Designing a minibinder against a sugar-binding domain-containing protein

An aspartate sits on a strand of this target with a positively charged arginine for a neighbor, and beside that strand lie helices bearing hydrophobic side chains. The site belongs to a sugar-binding domain-containing protein from Limosilactobacillus fermentum, and a 64-residue minibinder is modelled against it. Nothing here is measured in a lab: every structure is computed, and every outcome is a prediction from the modelled interface.

Target sequence: MDAFSRQEADDLTFTQYLGENMKYRSSSGSMRMVQKAASSYDAGYTTIPGPLYIVNDQVRQGLIQEPSMTEAFENAAQMDMLLSGLGTIESINAIPAWRSAKEAIFPGVDLDQVAEMAFGRPYDINGNFLIDQANDKTFSLPLEQILQVPRRFAVVQHRSKASAALGALRGGFFTDMIFTETIAMKVQKLL

Starting binder: MSDYIVYVRFREEDDDVEITITLRDADTGRVVYSLAPRVPKKDQRDAVIELLRRFFGLLERLRR

Backbone model:
């Protein structure tokens, strides 16, 4: 009898907390990754169907408040742990809709100050996010709530810029960061 | 020479933060070195930079 063990495993729920930064022809995205992870653990899941950025404030707020979104955003708000990579501003150029609308998505942001991206938002090398709440066009759990998740893991890929890792280290966006010695040595050279 | 994985953790406790830096052998997973000083939260940015500088000296010694 393993009913007790199954109940403890069944407490696990996977949740998406950001909208999709999909390349329209790609089969890899946050929604699919959440579904695959949940399937691997025989666990439930919620997703956030929609684009990562919604420029129209009324549409974005209205969609978050739709009854069909309530469970997803409640689950996201109650995350015990999140896993993230560091995004790059150059990935915005790979998606035509975002590339042509950078100023509307990131109003008032000096792109020369961007170290990279976390949670869909640009930040500088000192760990300061470059978008305030009033201008945040990201369709997601609010940044302030993301930063309250008790365990926030980042896996820094070997191709990430050292400035991205340094900014994230300074900003305290993550409780846990994992990176290679190559990245560590590159970060040190910036100091 | 084996590759290493660097793990950094920030644990907030009241007005302090414990900053853990752990070096692991990538092949075995064994901890090679770890530091975990506690500093005031207001000093976190400066403290993490100083810890990274100390850590670079360790990496250089391991590469000798």
């Amino acid at each position: 009898m393993d009913a007790f063990s199954r109940q403890e495993a069944d407490d696990l729920t996977f949740t998406q907390y950001l909208g999709e930064n999909m390349k329209y022809r790609s089969s890899s995205g946050s929604m699919r990754m959440v579904q695959k992870a949940a399937s691997s653990y025989d666990a439930g899941y919620t997703t956030i169907p929609g684009p990562l950025y919604i420029v129209n404030d009324q549409v974005r707020q209205g969609l978050i408040q739709e009854p069909s979104m309530t469970e997803a955003f409640e689950n996201a708000a109650q995350m015990d742990m999140l896993l993230s990579g560091l995004g790059t501003i150059e990935s915005i150029n790979a998606i035509p809709a975002w590339r042509s609308a950078k100023e509307a998505i990131f109003p008032g942001v000096d792109l020369d100050q961007v170290a990279e991206m976390a949670f869909g938002r640009p930040y500088d090398i000192n760990g300061n996010f470059l978008i305030d709440q009033a201008n945040d066009k990201t369709f997601s759990l609010p940044l302030e709530q993301i930063l309250q998740v008790p365990r926030r893991f980042a896996v820094v890929q070997h191709r990430s810029k050292a400035s991205a890792a340094l900014g994230a280290l300074r900003g305290g966006f993550f409780t846990d960061m994992i990176f290679t010695e190559t990245i560590a040595m590159k970060v040190q050279k910036l100091l | 020479m084996s590759d290493y994985i660097v793990y950094v953790r920030f644990r907030e406790e009241d007005d302090d933060v414990e900053i853990t830096i752990t070096l692991r052998d990538a092949d075995t997973g064994r901890v090679v070195y770890s530091l975990a000083p506690r500093v005031p939260k207001k000093d976190q940015r400066d403290a993490v930079i100083e810890l990274l500088r100390r850590f670079f000296g360790l990496l250089e010694r391991l590469r000798r």

The binder's first strand pairs through backbone hydrogen bonds with the target's strand, from T175 to E181. The binder's helix runs alongside, from the target's R170 to its M185. Each design makes replacements in the parent sequence, meaning the best binder so far.

1. What does Y7H/R45Q/L52F do to the binder's affinity for the target? Prediction: it lowers it. On the strand, H7 keeps tyrosine's hydrogen bond to the target's D176 and its contact with I178. On the helix, Q45 still lies against the target's R170 and hydrogen bonds to its backbone, while F52 reaches the target's L169, F179 and V187. These contacts do not explain the loss, and no single replacement can be blamed.

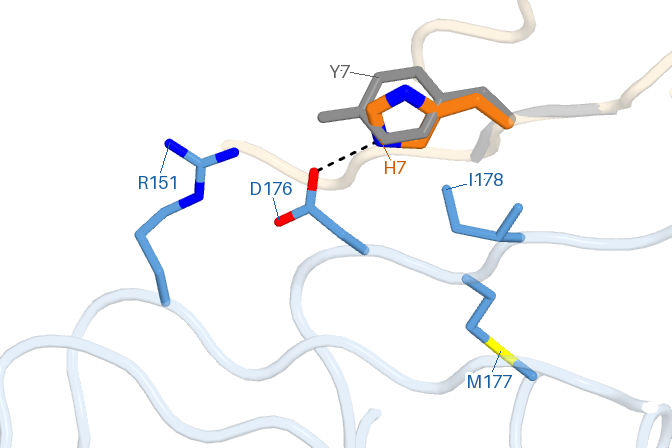
Y7H near the target's D176 and I178, with the old side chain gray, the new one orange and target residues blue. Dashes in these pictures mark polar contacts in a single prediction; the text counts only contacts that most of the models share.

2. Is the V8Y/R9Q design a poorer binder than the parent sequence? Prediction: yes, far poorer. V8 fits against the target's L169 and F179, whereas Y8 trades F179 for M177. Next on the strand, Q9 turns a salt bridge with the target's D176 into a neutral hydrogen bond. A bulky, polar-tipped ring may suit this hydrophobic spot badly, although the lost charge could also contribute.

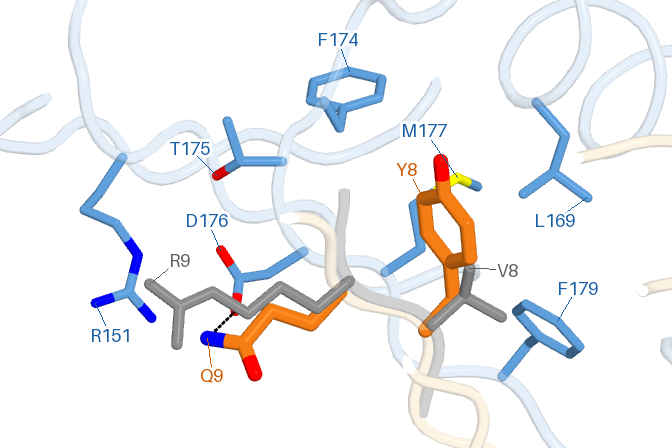
V8Y/R9Q with the target's L169, D176, M177 and F179.

3. Q44R/R63K: keep or toss, for binding? Prediction: keep, as binding improves. Q44 only grazes the target's G172, but the longer R44 hydrogen bonds to the backbone of L169 and R170. Those residues end a target helix, where free carbonyls tend to welcome a positive group. Farther along the binder's helix, K63 preserves the salt bridge to the target's E181 and lies closer against it. Either may help, and this design becomes the parent sequence.

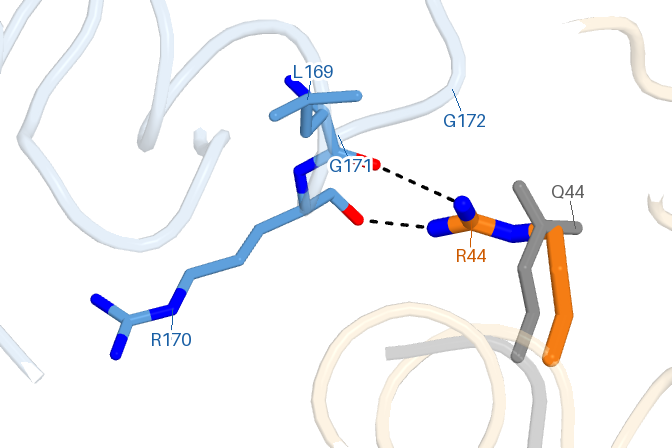
Q44R beside the target's L169, R170, G171 and G172.

4. Does R9A/L59V give better affinity than the parent sequence has? Prediction: no, about equal affinity. A9 largely gives up contact with the target's D176, and V59 on the helix withdraws from E181 and M185. The binder's R11 now forms a salt bridge with D176, perhaps compensating, though it also approaches the target's positive R151. The parent sequence stays.

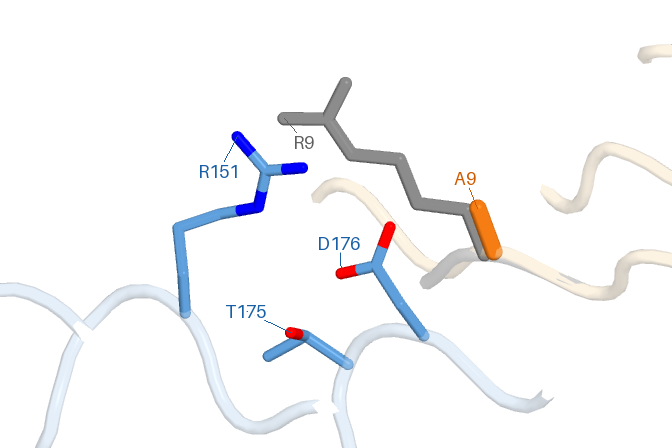
R9A with the target's R151, T175 and D176.

5. Is S2G/F10W an upgrade for binding? Prediction: no, it is a sideways move. W10 keeps the strand's backbone bond to the target's T175 and spreads onto L169 and M177. Meanwhile G2, in the opening loop, loosens contact with the target's E181, and the binder's R44 loses its backbone partners. Gains and losses may cancel, and neither replacement is kept.

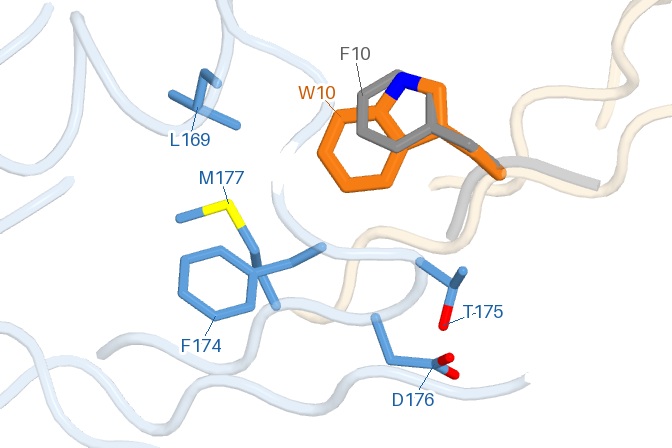
F10W with the target's L169, T175 and M177.

6. Does S2L/R45L compromise recognition of the target? Prediction: yes, recognition suffers. L2 moves from the target's E181 to T180. L45 gains hydrophobic contact with the target's L166, L169 and L191 but cannot make arginine's hydrogen bond to the N126 backbone. The binder's Y4, V6 and R44 also lose contacts, suggesting that the new packing comes at the cost of fit elsewhere.

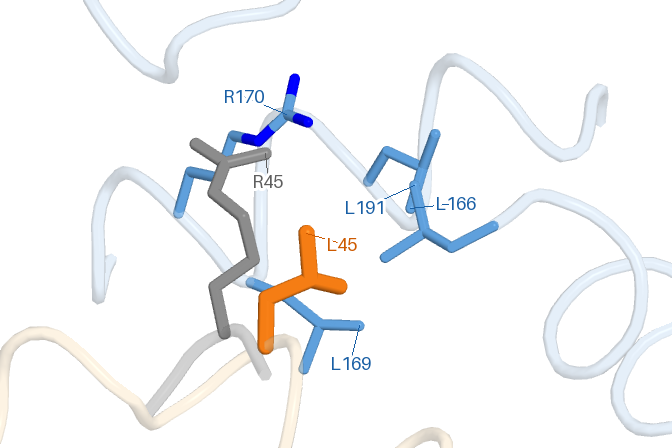
R45L with the target's L166, L169, R170 and L191, the old binder laid onto the new pose.

7. What does R9M/F10K/R44Q do to affinity? Prediction: it lowers it sharply. M9 still touches the target's D176 but has no charge to complement it. K10 keeps the backbone bond to the target's T175 while losing the ring's packing, and Q44 no longer holds the backbone of L169 and R170. A lysine near the target's hydrophobic L169 is one plausible cost among several.

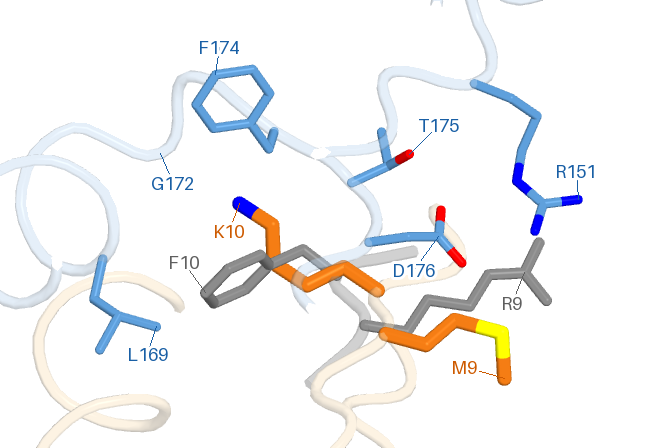
R9M/F10K with the target's R151, L169, T175 and D176.

8. Is the R45D/R53N design a poorer binder than the parent sequence? Prediction: yes, much poorer. D45 stays against the target's R170 but forms no salt bridge, and the bond to the N126 backbone disappears. N53, also on the helix, exchanges a faint contact with the target's L191 for a hydrogen bond to Q188. Every design replacing R45 so far has fared worse, which suggests that arginine suits this spot, though it never changes alone.

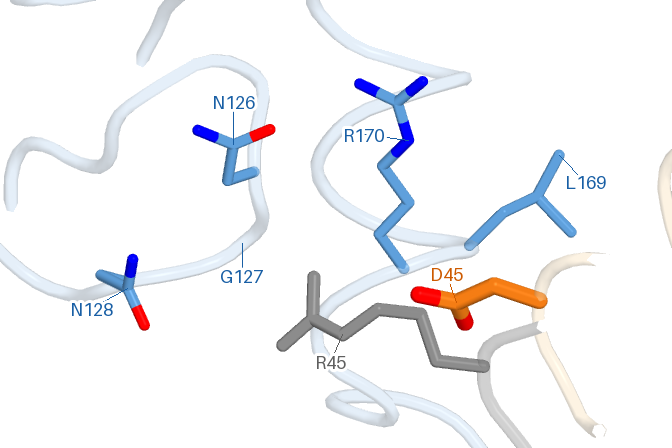
R45D with the target's N126, G127, N128 and R170.

9. F10L/D43E/I49M: keep or toss? Prediction: either, as binding is essentially unaffected. L10 retains the backbone bond to the target's T175 without the ring's packing, and E43, like D43, has no lasting partner. On the helix, M49 shifts from the target's L191 to L166, L169 and R170, apparently swapping one useful surface for another. The parent sequence stands.

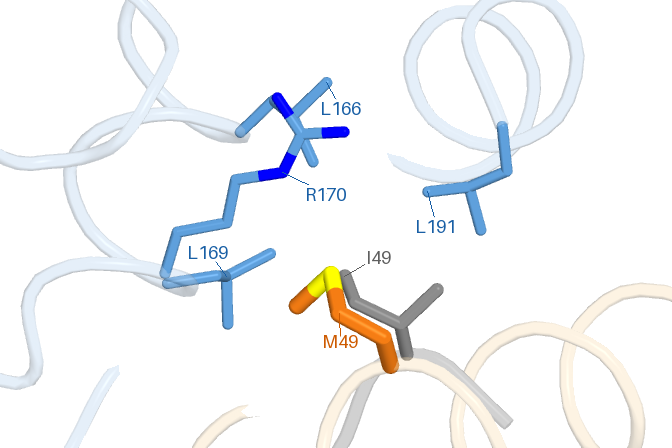
I49M among the target's L166, L169, R170 and L191.

10. Does F10M/R45H/V48L give better affinity than the parent sequence has? Prediction: no, poorer affinity. M10 keeps only the backbone bond to the target's T175, and L48 on the helix presses more firmly on L169. The shorter H45 touches the target's R170 but misses N126, and the binder's R44 loses its bond to L169. Since position 10 manages without its ring in design 9, losing R45 is again a likely cause.

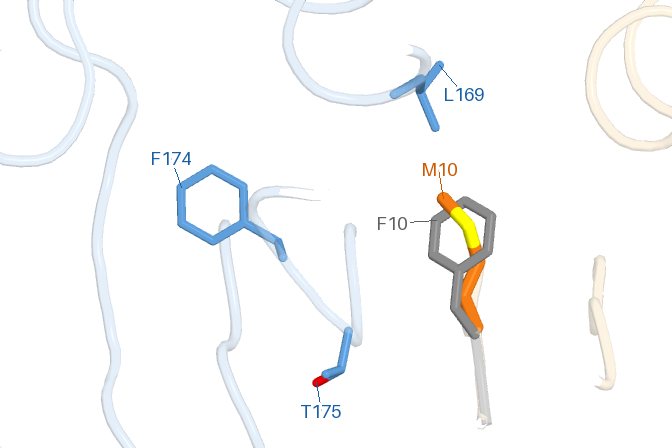
F10M with the target's L169, F174 and T175.

11. Is Y7H/P37R an upgrade for binding? Prediction: yes, it is an upgrade. H7 matches tyrosine's hydrogen bond to the target's D176 and its contact with I178. Position 37, on the binder's third strand, has no lasting target contact as proline or arginine. The contacts leave the gain unexplained. Both replacements enter the parent sequence.

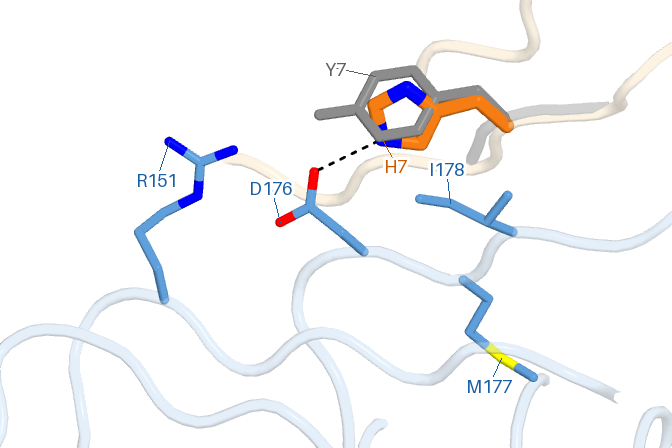
Y7H with the target's R151, D176, M177 and I178.

12. Does V6I/R44V compromise recognition of the target? Prediction: no, recognition is about the same. I6 behaves like valine, bonding to the backbone of the target's F179 and resting against F179 and A184. V44 abandons the backbone bonds to the target's L169 and R170, so these seem dispensable here, unless I6 offsets their loss. Neither replacement is carried forward.

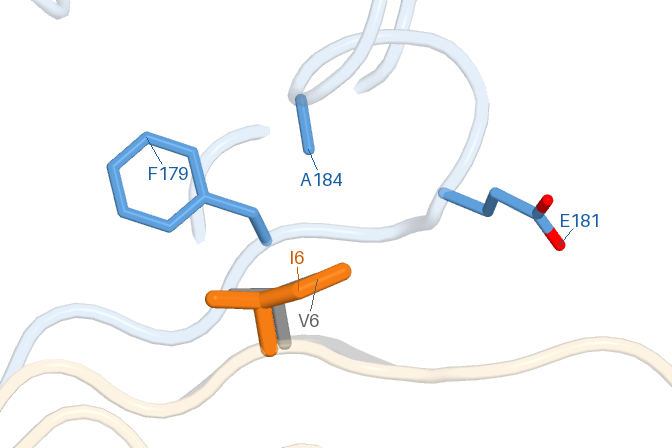
V6I with the target's F179, E181 and A184.

13. What does I5H/V48M do to affinity? Prediction: nothing meaningful, as affinity holds steady. On the strand, H5 lies against the target's I178 and T180, which isoleucine only brushes. On the helix, M48 extends over the target's L169 and R170. The added contact brings no clear benefit, so the parent sequence remains.

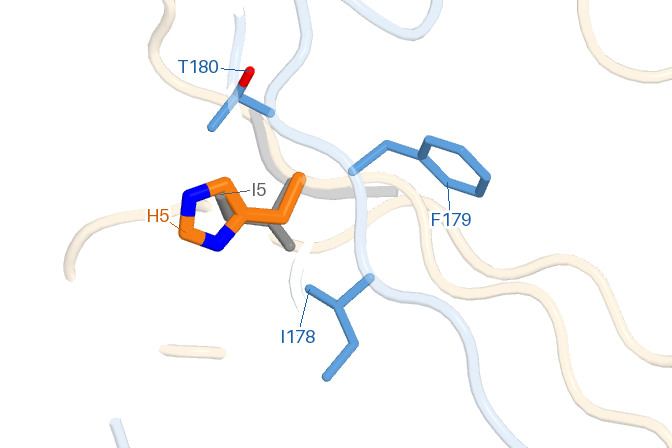
I5H with the target's I178, F179 and T180.

14. Is the I5P/R9Q design a poorer binder than the parent sequence? Prediction: yes, a poorer binder. P5 contacts the target's I178 and F179 only lightly, and Q9 draws back from D176. The binder's D3 gains bonds to the target's backbone, but its Y4 and F56 lose packing. Proline lacks an amide hydrogen and fits strands poorly, so it may disturb the pairing. The glutamine could share the blame, although alanine is tolerated there in design 4.

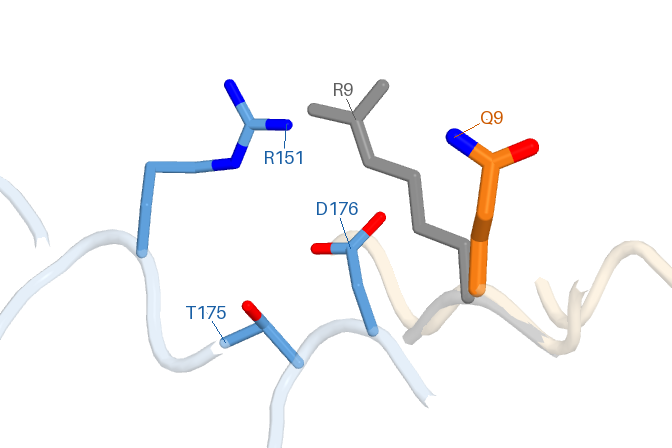
R9Q with the target's R151, T175 and D176.

15. H7Y/F56M: keep or toss? Prediction: either, with binding essentially unchanged. Y7 makes the same contacts as histidine with the target's D176 and I178. On the helix, M56 holds the target's A184 and Q188 while trading L191 for M185. Both positions appear to allow some choice, which cautions against crediting H7 alone for design 11. The parent sequence is retained.

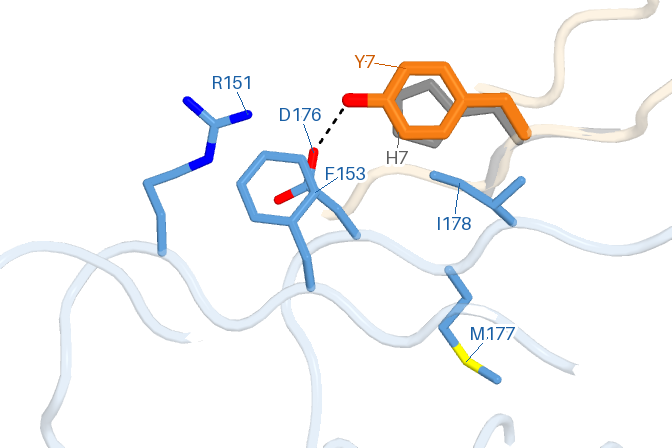
H7Y with the target's R151, F153, D176 and I178.

16. Does F10L/L52F/F56M give better affinity than the parent sequence has? Prediction: yes, better affinity. L10 preserves the backbone bond to the target's T175. Where L52 only skims the target's L169 and L191, F52 nestles among L169, A184, V187, Q188 and L191, and M56 again shifts toward M185. Since F10L and F56M each appear in neutral designs, the ring at 52 is the likeliest contributor. Design 1 also contains it yet fares worse, so context matters, perhaps the retained R45 or the more flexible M56. All three replacements join the parent sequence.

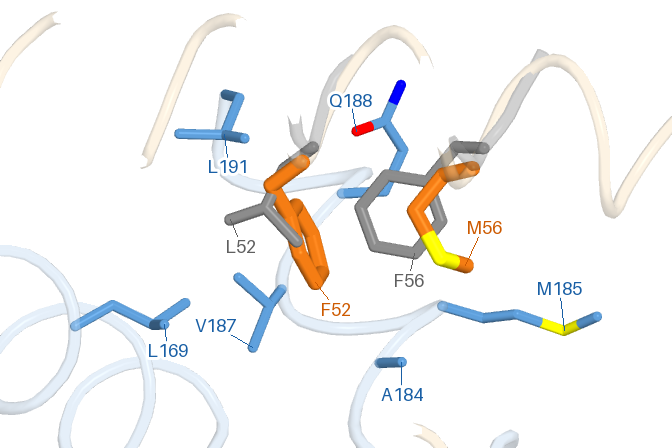
L52F/F56M among the target's L169, A184, M185, V187, Q188 and L191.

17. Is F52I/L59Q an upgrade for binding? Prediction: no, it is a large downgrade. I52 reaches only the target's L169, leaving A184, V187, Q188 and L191. Q59 adds a hydrogen bond to the target's E181 where leucine has no lasting contact. The emptied hydrophobic hollow is the more plausible cause, although the two replacements are not tested apart.

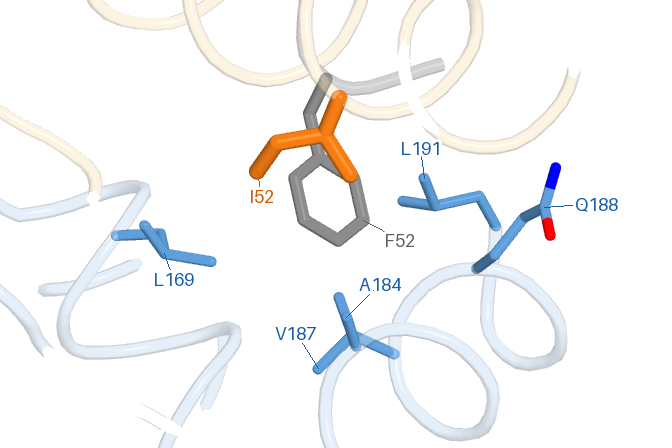
F52I with the target's L169, A184, V187, Q188 and L191.

The best binder overall is design 16, which carries Y7H/F10L/P37R/Q44R/L52F/F56M/R63K relative to the start. It is predicted to bind far better than the starting design, with a confidently modelled interface.

Final binder: MSDYIVHVRLREEDDDVEITITLRDADTGRVVYSLARRVPKKDRRDAVIELFRRFMGLLERLKR

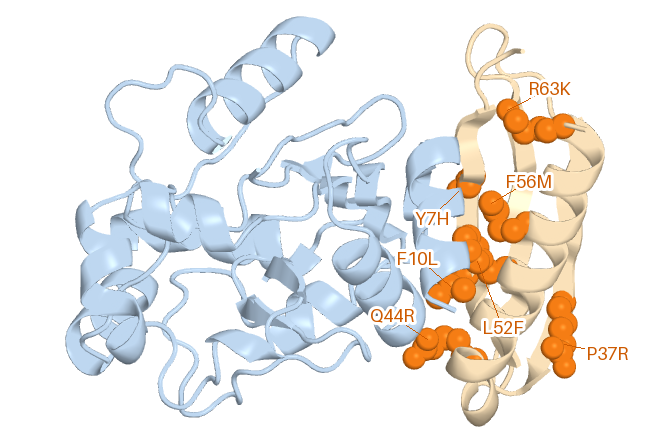
The whole final complex, with the target pale blue, the binder pale orange and side chains that differ from the start as orange spheres.

For this target, the predictions favor a regular strand whose positions 4, 6, 8 and 10 pair with the backbone of the target's E181, F179, M177 and T175. They favor compact hydrophobic side chains at binder positions 6 and 8, histidine or tyrosine at 7 to hydrogen bond with the target's D176, and a nearby arginine to complement that aspartate. Position 10 accepts leucine or an aromatic ring.

On the binder's helix, the predictions favor phenylalanine at 52 to fill the hollow between the target's L169 and L191, flanked by hydrophobic residues at 48, 49 and 56. They also favor arginine at 45, reaching the target's N126 backbone, and a positive side chain at 63 for the target's E181. Arginine at 44 can bond to the target's R170 backbone but seems less essential.

The replacements to avoid, inferred from designs with several changes at once, are proline at 5, tyrosine at 8, glutamine or methionine at 9, lysine at 10, any loss of R45, and shrinking the ring at 52.